Nanobody replacements against a SWIM-type domain-containing protein

The target was a SWIM-type domain-containing protein from Achromobacter.

Target sequence: MANTVQITATPKPFVVFLRGLDARVARTKATGMFDDESRYMELGYSQMLAHVQGREDFSRGRDAENVPPLLADVAELASAWVDGWNAAEESIAMAECSCCYDGFGNPCPHHG

Starting nanobody, numbered sequentially along the chain: EVQLVESGGGLVQAGGSLRLSCVASGITISKYPVAWYRQPPGNERDWVATIYSDYTFYADSVKGRFTVSRDNAKNTLYLQMNSLEPEDTATYYCWDYDNEIWGQGTLVTVSS

Co-folded model of the target and the binder:
Amino acid sequence: MANTVQITATPKPFVVFLRGLDARVARTKATGMFDDESRYMELGYSQMLAHVQGREDFSRGRDAENVPPLLADVAELASAWVDGWNAAEESIAMAECSCCYDGFGNPCPHHG
Amino acid sequence: EVQLVESGGGLVQAGGSLRLSCVASGITISKYPVAWYRQPPGNERDWVATIYSDYTFYADSVKGRFTVSRDNAKNTLYLQMNSLEPEDTATYYCWDYDNEIWGQGTLVTVSS
Repeated sequence: MANTVQITATPKPFVVFLRGLDARVARTKATGMFDDESRYMELGYSQMLAHVQGREDFSRGRDAENVPPLLADVAELASAWVDGWNAAEESIAMAECSCCYDGFGNPCPHHG
Repeated sequence: EVQLVESGGGLVQAGGSLRLSCVASGITISKYPVAWYRQPPGNERDWVATIYSDYTFYADSVKGRFTVSRDNAKNTLYLQMNSLEPEDTATYYCWDYDNEIWGQGTLVTVSS
């Protein structure tokens, strides 16, 4: 069964409240790990999830200053979110360029 | 103009080792999530390993045998594959999460 939360016409918490939840959970899990290497990897995983959230939030029209509250108090997560947001913005600029649609994956000389 | 070019594939006997390379251009891979996927003949692409910043993540089927790493000076992602098994036979691809592009792939054949 799919776990779907839908936005309604009323102002209710939804995916917006949960933005970054998976990254925050992974960070909390890391603080309970005893093995240094496992903890280090879980922290990295949390930052990767924050990056992915930033990419998703860009596609939903959020601006770069709208860092999720669940991520905002942890500098590494907030920074990862911003990086993902910026990466999504760059990806859209490339997708809108006609030379970036050549179908062979060749780099476009007009985008840096 | 992001481009990923895989190389290093070939024929190797079971138990052997092989090192794949993925040269990136148009992005700096040190901060972005980049992954190795593989597509066995007649099957779908399966995730193999991901590097994000200095964090590495592996599919259970390759843990302890494969190592993903990066040379930032050469903007190159590596996959060191040890203790190869015939089930590792596949075309191996780089994937850039942020630009959503694949490389052309490099074929690895592991003979029994």

All structures and binding outcomes described here were computed, not measured.

Step 1. Y52M in the binder's CDR2 reduced predicted binding. The tyrosine had rested against Q47, M48 and H51 on a target helix, and with methionine there the binder could not be placed reliably. A flexible chain was probably a poor substitute for the broad ring. The starting design remained the running best.

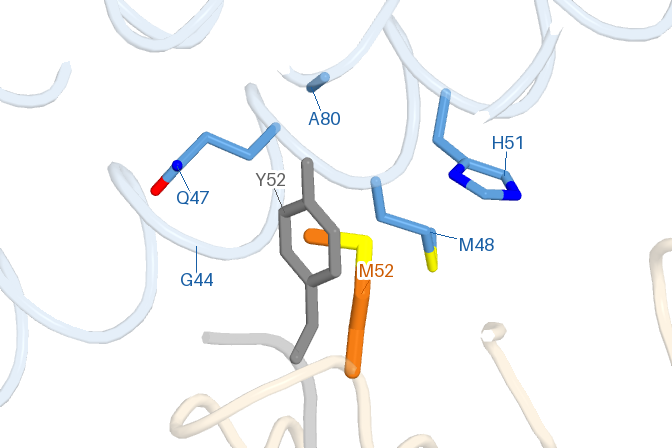
Y52M near target Q47, M48 and H51, with the old side chain in gray, the new one in orange and target residues in blue. Only one of the repeated predictions is pictured each time, with dashes for its possible hydrogen bonds; the text follows the consensus of the predictions, so the two can differ.

Step 2. With P33G/T50K, predicted binding was reduced. Binder P33 in CDR1 had sat against target M48 and H51, while T50 in CDR2 only grazed M48. The variant had no dependable pose. Glycine may have removed useful nonpolar surface, or lysine may have brought a charge too near the methionine.

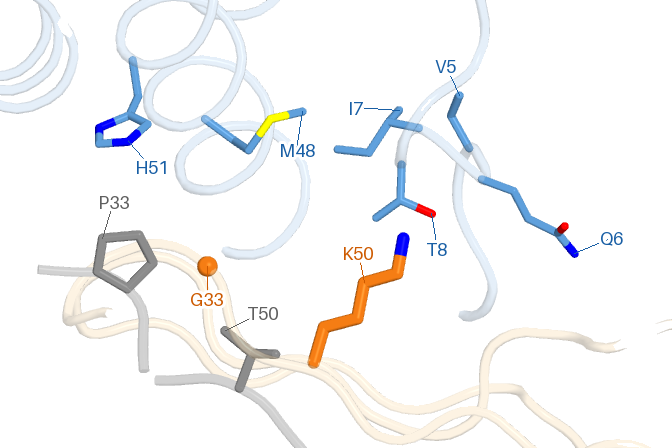
P33G/T50K, with target M48, H51 and the stretch from V5 to T8.

Step 3. Y55K/F57G/N99D lowered predicted binding. In CDR2, Y55 had covered target Y40, G44 and Q47 and hydrogen-bonded to Q47, and F57 had covered target G44, Y45 and M48. N99 in CDR3 made only marginal contact. No convincing complex emerged, plausibly because both rings were lost, although the three replacements were not separated.

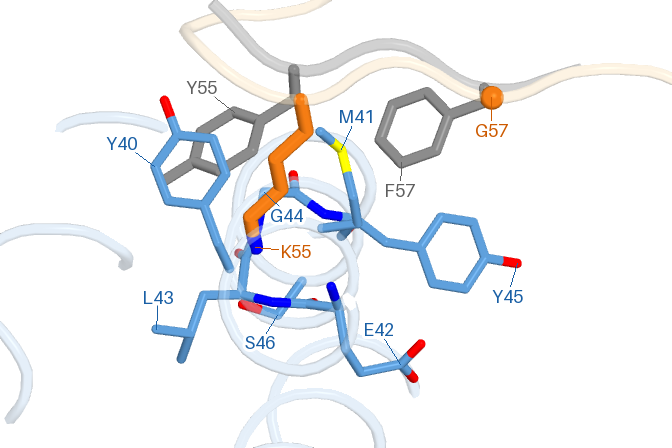
Y55K/F57G laid onto the earlier design's pose, beside target Y40, G44 and Y45.

Step 4. Predicted binding fell with Y97R/N99D. Both CDR3 residues had brushed target R55, and N99 also lay at the edge of target S91. The variant's placement was uncertain, a result that such light contacts did not readily explain.

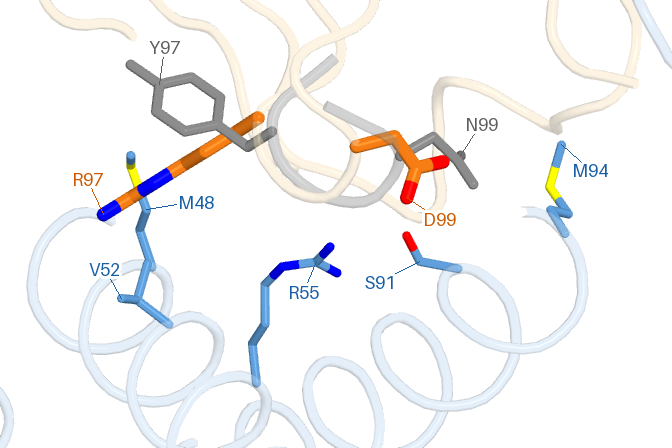
Y97R/N99D overlaid on the earlier pose, with target V52, R55 and S91.

Step 5. Y55F/F57N reduced predicted binding. Phenylalanine at binder position 55 lacked the hydroxyl for a hydrogen bond to target Q47, and asparagine put a small polar group where F57 had met target G44, Y45 and M48. Either loss could have been why no clear binding mode was found.

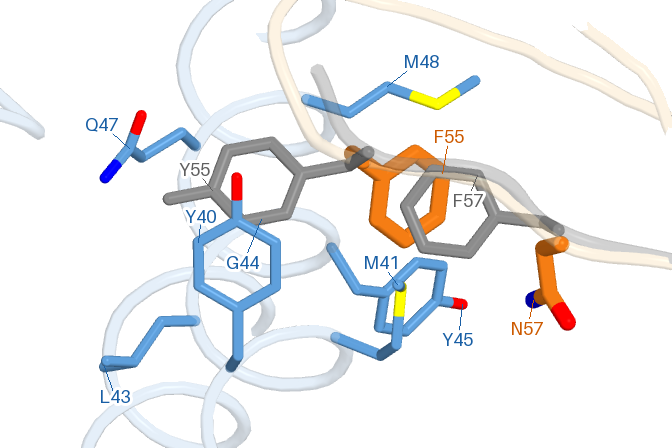
Y55F/F57N placed on the earlier pose, among target Y40, G44, Y45, Q47 and M48.

Step 6. The single replacement Y55R left predicted binding reduced. The tyrosine's fit against target Y40, G44 and Q47 gave way to a poorly defined complex. Because glycine has no side chain, target G44 leaves a flat spot on the helix, which probably suited a ring better than a long, charged chain.

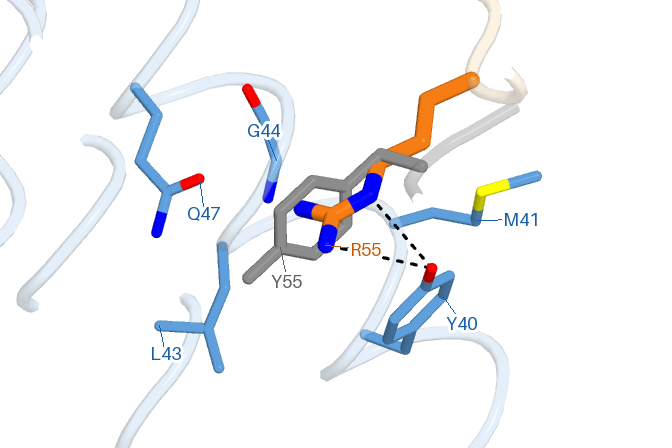
Y55R beside target Y40, G44 and Q47.

Step 7. Y52V/F57Y also lowered predicted binding. Valine was probably too short to span target Q47, M48 and H51 as Y52 had, and the new hydroxyl at binder position 57 may have been awkward in a largely nonpolar contact. With no trustworthy pose, neither idea could be checked. The starting design was still the running best.

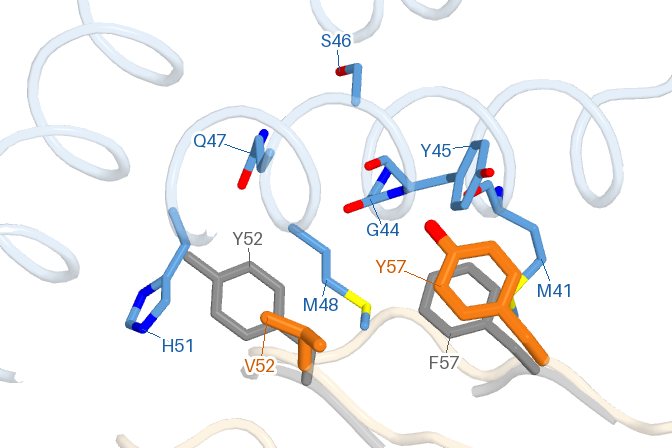
Y52V/F57Y on the earlier pose, with target G44, Y45, Q47, M48 and H51.

Step 8. G26R/Y55W improved predicted binding, and the pose shifted. G26 in CDR1 had made no lasting contact, whereas R26 lay against target A95 and Y101, hydrogen-bonding to the A95 backbone and to Y101. Binder W55 gave up the tyrosine's contacts with target Q47, but covered Y40, M41 and G44 and hydrogen-bonded to the Y40 backbone. Tryptophan offers a wider ring and an NH donor, both apparently useful here. The two replacements were carried forward in the new running best.

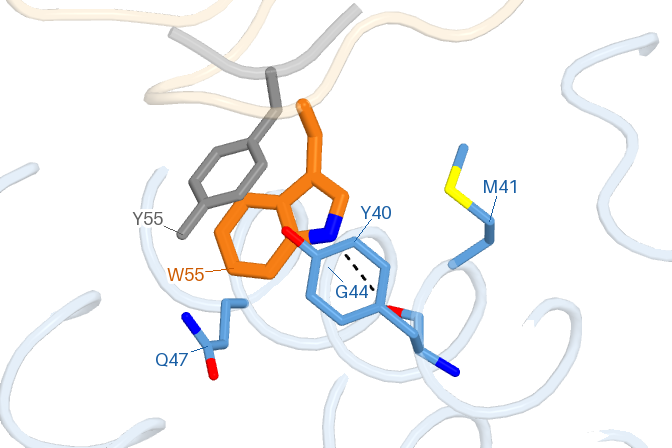
Y55W with the old binder laid onto the new pose, showing target Y40, M41, G44 and Q47.

Step 9. With Y52W/F57K, predicted binding was greatly reduced. In the running best, Y52 lay against target Q47, M48 and H51 and hydrogen-bonded to the Q47 backbone, while F57 rested on target M41 and G44. The variant found no reliable position. Tryptophan may have been too bulky at this site, and lysine was probably ill suited to the nonpolar patch.

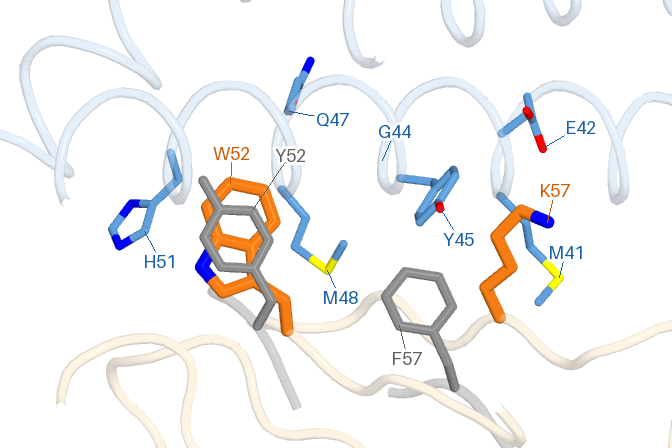
Y52W/F57K near target M41, G44, Q47, M48 and H51.

Step 10. E100K in CDR3 reduced predicted binding. The glutamate had only skimmed target K12, but the lysine placed a positive charge close to target R55. Repulsion in this pose was the likely cause, and E100 was kept.

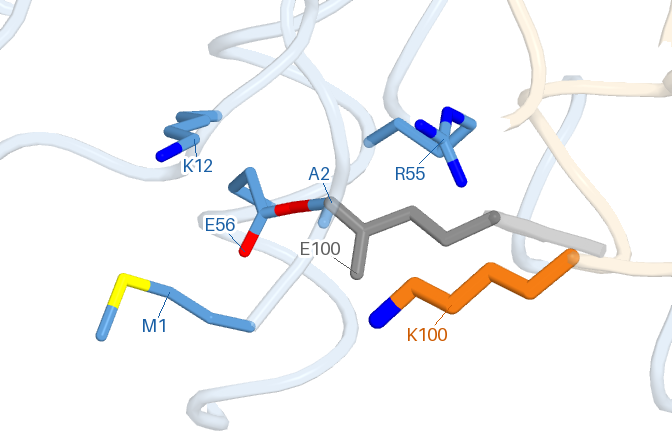
E100K with target K12, R55 and E56.

Step 11. Predicted binding dropped sharply with K31S/Y52S/F57T. K31 in CDR1 had formed a salt bridge with target E90, touched A87 and hydrogen-bonded through its own backbone to target H51. Serine could not supply that charge, and the other replacements removed two rings from the target surface between M41 and H51. These combined losses probably explained why the binder had no well-defined placement.

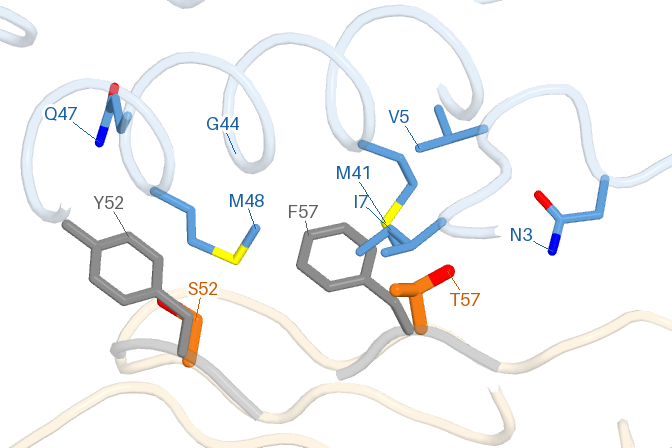
Y52S/F57T laid onto the earlier pose, beside target M41, G44, Q47 and M48.

Step 12. R26S left predicted binding essentially unchanged. The pose shifted, and the arginine's contacts with target A95 and Y101 gave way to a faint touch of serine on target M94. Those contacts therefore appeared dispensable, which pointed to Y55W as the main source of the gain in step 8. The running best retained R26.

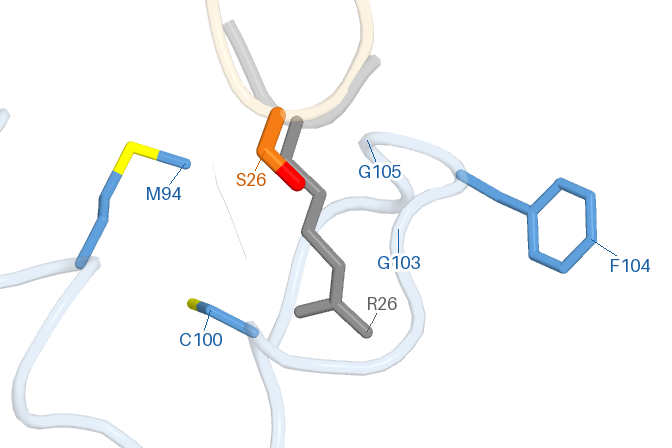
R26S with the old binder laid onto the new pose, near target M94, C100 and F104.

Step 13. Y52R/F57L greatly reduced predicted binding. Arginine brought a charge to the site where Y52 had met target Q47, M48 and H51. Leucine kept binder position 57 nonpolar but lacked the flat face that had covered target M41 and G44. No credible complex was obtained, again suggesting that one or both rings mattered.

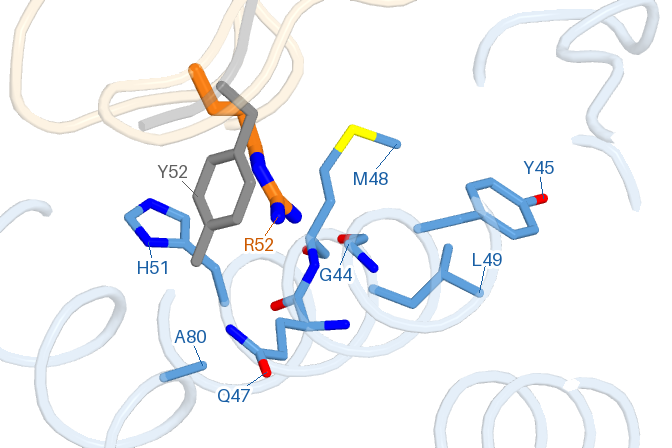
Y52R overlaid on the earlier pose, with target Q47, M48 and H51.

Step 14. Predicted binding improved with P33F. Phenylalanine kept the proline's contacts with target M48 and H51 and also reached target V52, probably filling this largely nonpolar site more completely. As the pose shifted, binder Y32 met target D83, binder Y52 gained a hydrogen bond to target H51, and binder Y97 settled against target R55. The salt bridge from binder K31 to target E90 was lost. This variant became the running best.

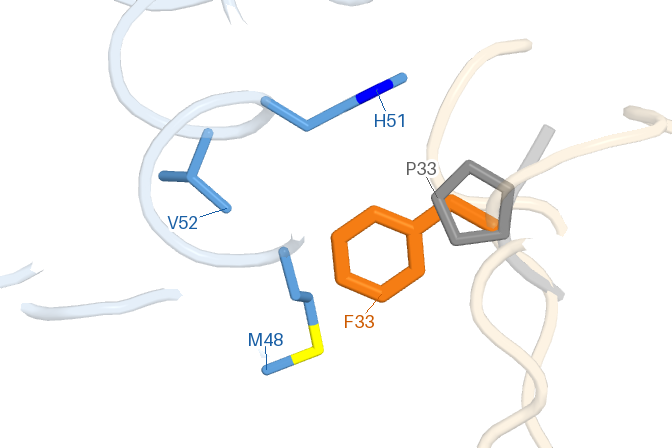
P33F with the old binder laid onto the new pose, beside target M48, H51 and V52.

Step 15. F33Q/Y52F/W95L lowered predicted binding substantially. Glutamine replaced the ring on target M48, H51 and V52 with a polar chain, and binder position 52, which had hydrogen-bonded to target H51 and the Q47 backbone, lost its hydroxyl. W95 in CDR3 had no persistent target contact but may have supported the loop. The pose was unresolved, and no single replacement could be blamed.

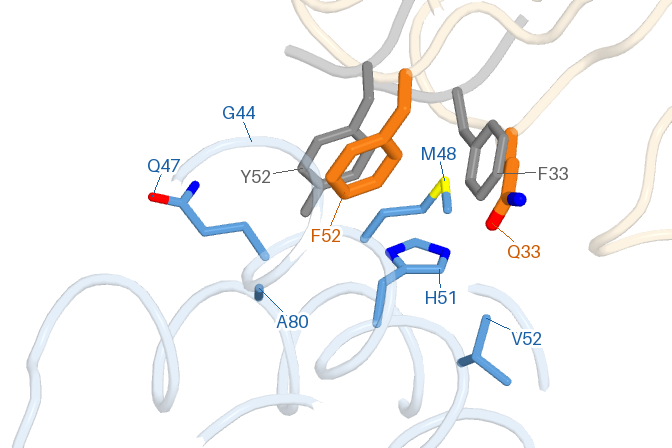
F33Q/Y52F among target Q47, M48, H51 and V52.

Step 16. Y32Q/T56N/Y97F improved predicted binding. Binder Q32 only grazed target H51 and D83, where tyrosine had made fuller contact, and N56 remained as marginal to target M41 as threonine had been. Binder Y97 had leaned on target V52 and R55, whereas F97 hydrogen-bonded to R55 through its backbone. The pose shifted, and binder E100 came to rest against R55. A better fit of CDR3 around that arginine may have produced the gain, but no replacement was isolated. All three entered the running best.

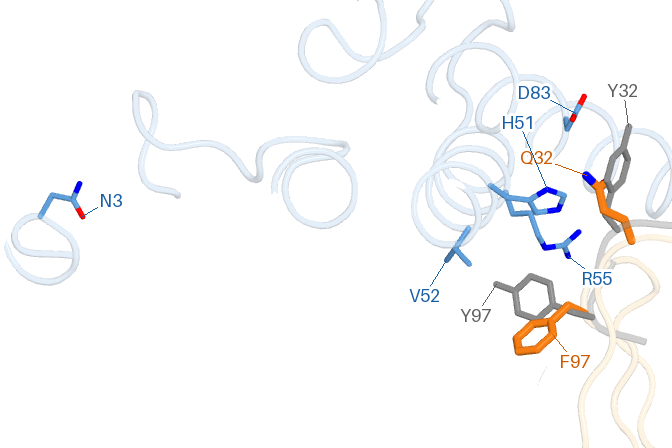
Y32Q/Y97F with target H51, V52, R55 and D83.

Step 17. With Y52A/D98G, predicted binding was much reduced. D98 in CDR3 had formed a salt bridge and a backbone hydrogen bond with target R55, hydrogen-bonded to H51 and touched A87. Glycine removed its carboxylate, while alanine removed the ring that had covered target Q47, M48 and H51. Losing two central side chains together probably explained why the binder could no longer be positioned with confidence.

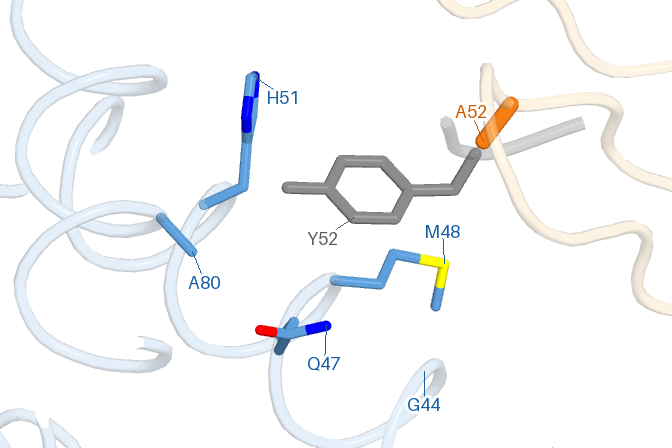
Y52A placed on the earlier pose, near target Q47, M48 and H51.

Step 18. After T28D/E100K, predicted binding was about the same. Position 28 in CDR1 made no stable contact before or after. K100 exchanged the glutamate's salt bridge with target R55 for one with target E56 and a hydrogen bond to target T10. In the shifted pose, the binder's K31 backbone and F33 engaged target R55, and Q32 hydrogen-bonded to target S91. However, target H51 lost its contact with binder F33 and its hydrogen bonds to Y52 and D98. Gains and losses seemed to cancel, and the contrast with step 10 suggested that the effect of lysine depended on its surroundings. Neither replacement was kept.

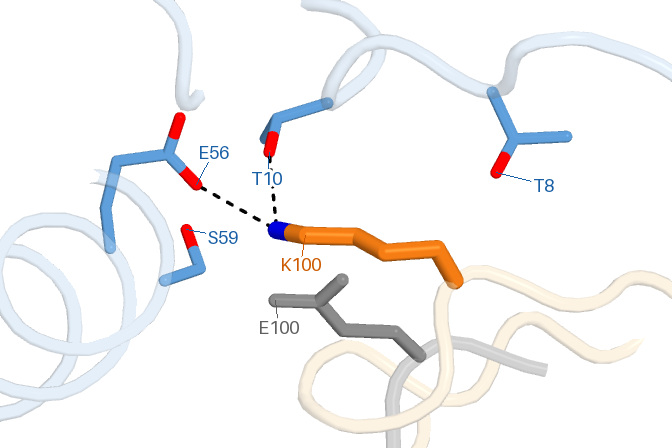
E100K with the old binder laid onto the new pose, showing target T8, T10, E56 and S59.

The best design overall came from step 16 and carried G26R/Y32Q/P33F/Y55W/T56N/Y97F. Its predicted binding was greatly improved over the start, and its interface was modelled with confidence.

Final sequence: EVQLVESGGGLVQAGGSLRLSCVASRITISKQFVAWYRQPPGNERDWVATIYSDWNFYADSVKGRFTVSRDNAKNTLYLQMNSLEPEDTATYYCWDFDNEIWGQGTLVTVSS

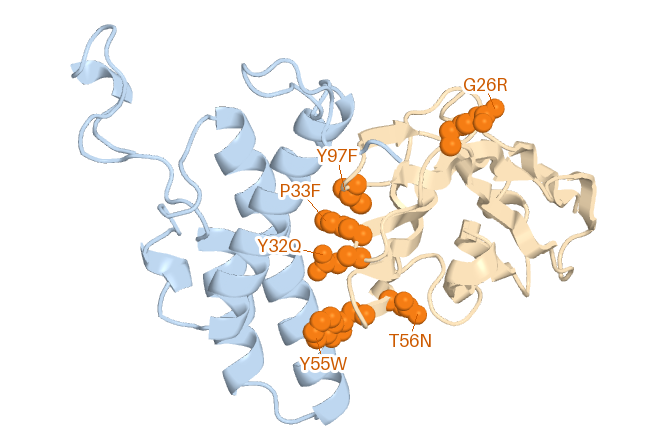
The whole final complex, with the target in pale blue, the binder in pale orange and side chains that differ from the start as orange spheres.

The predictions favored a row of aromatic binder side chains along the target's helical surface from Y40 to V52. Phenylalanine at binder position 33 covered target M48, H51 and V52 and was the only replacement to improve predicted binding on its own. Tyrosine at 52 combined a ring against target Q47, M48 and H51 with a hydrogen bond to H51. Tryptophan at 55 covered target Y40, M41 and G44 and bonded to the Y40 backbone. Phenylalanine at 57 lay across target M41, G44, Y45 and M48, although it was never replaced alone.

Beside this row, the predictions favored an acidic CDR3 around target R55, with salt bridges from binder D98 and E100 and backbone hydrogen bonds from F97 and D98. Binder position 26 accepted arginine or serine about equally, and positions 32 and 56 made little contact in the final design.

The predictions argued against small, polar or charged replacements in the aromatic row, and against lysine at binder position 100, which was at best neutral. Every variant that altered binder Y52 or F57 had reduced predicted binding, including those that supplied another aromatic ring alongside other replacements, so the results favored keeping both.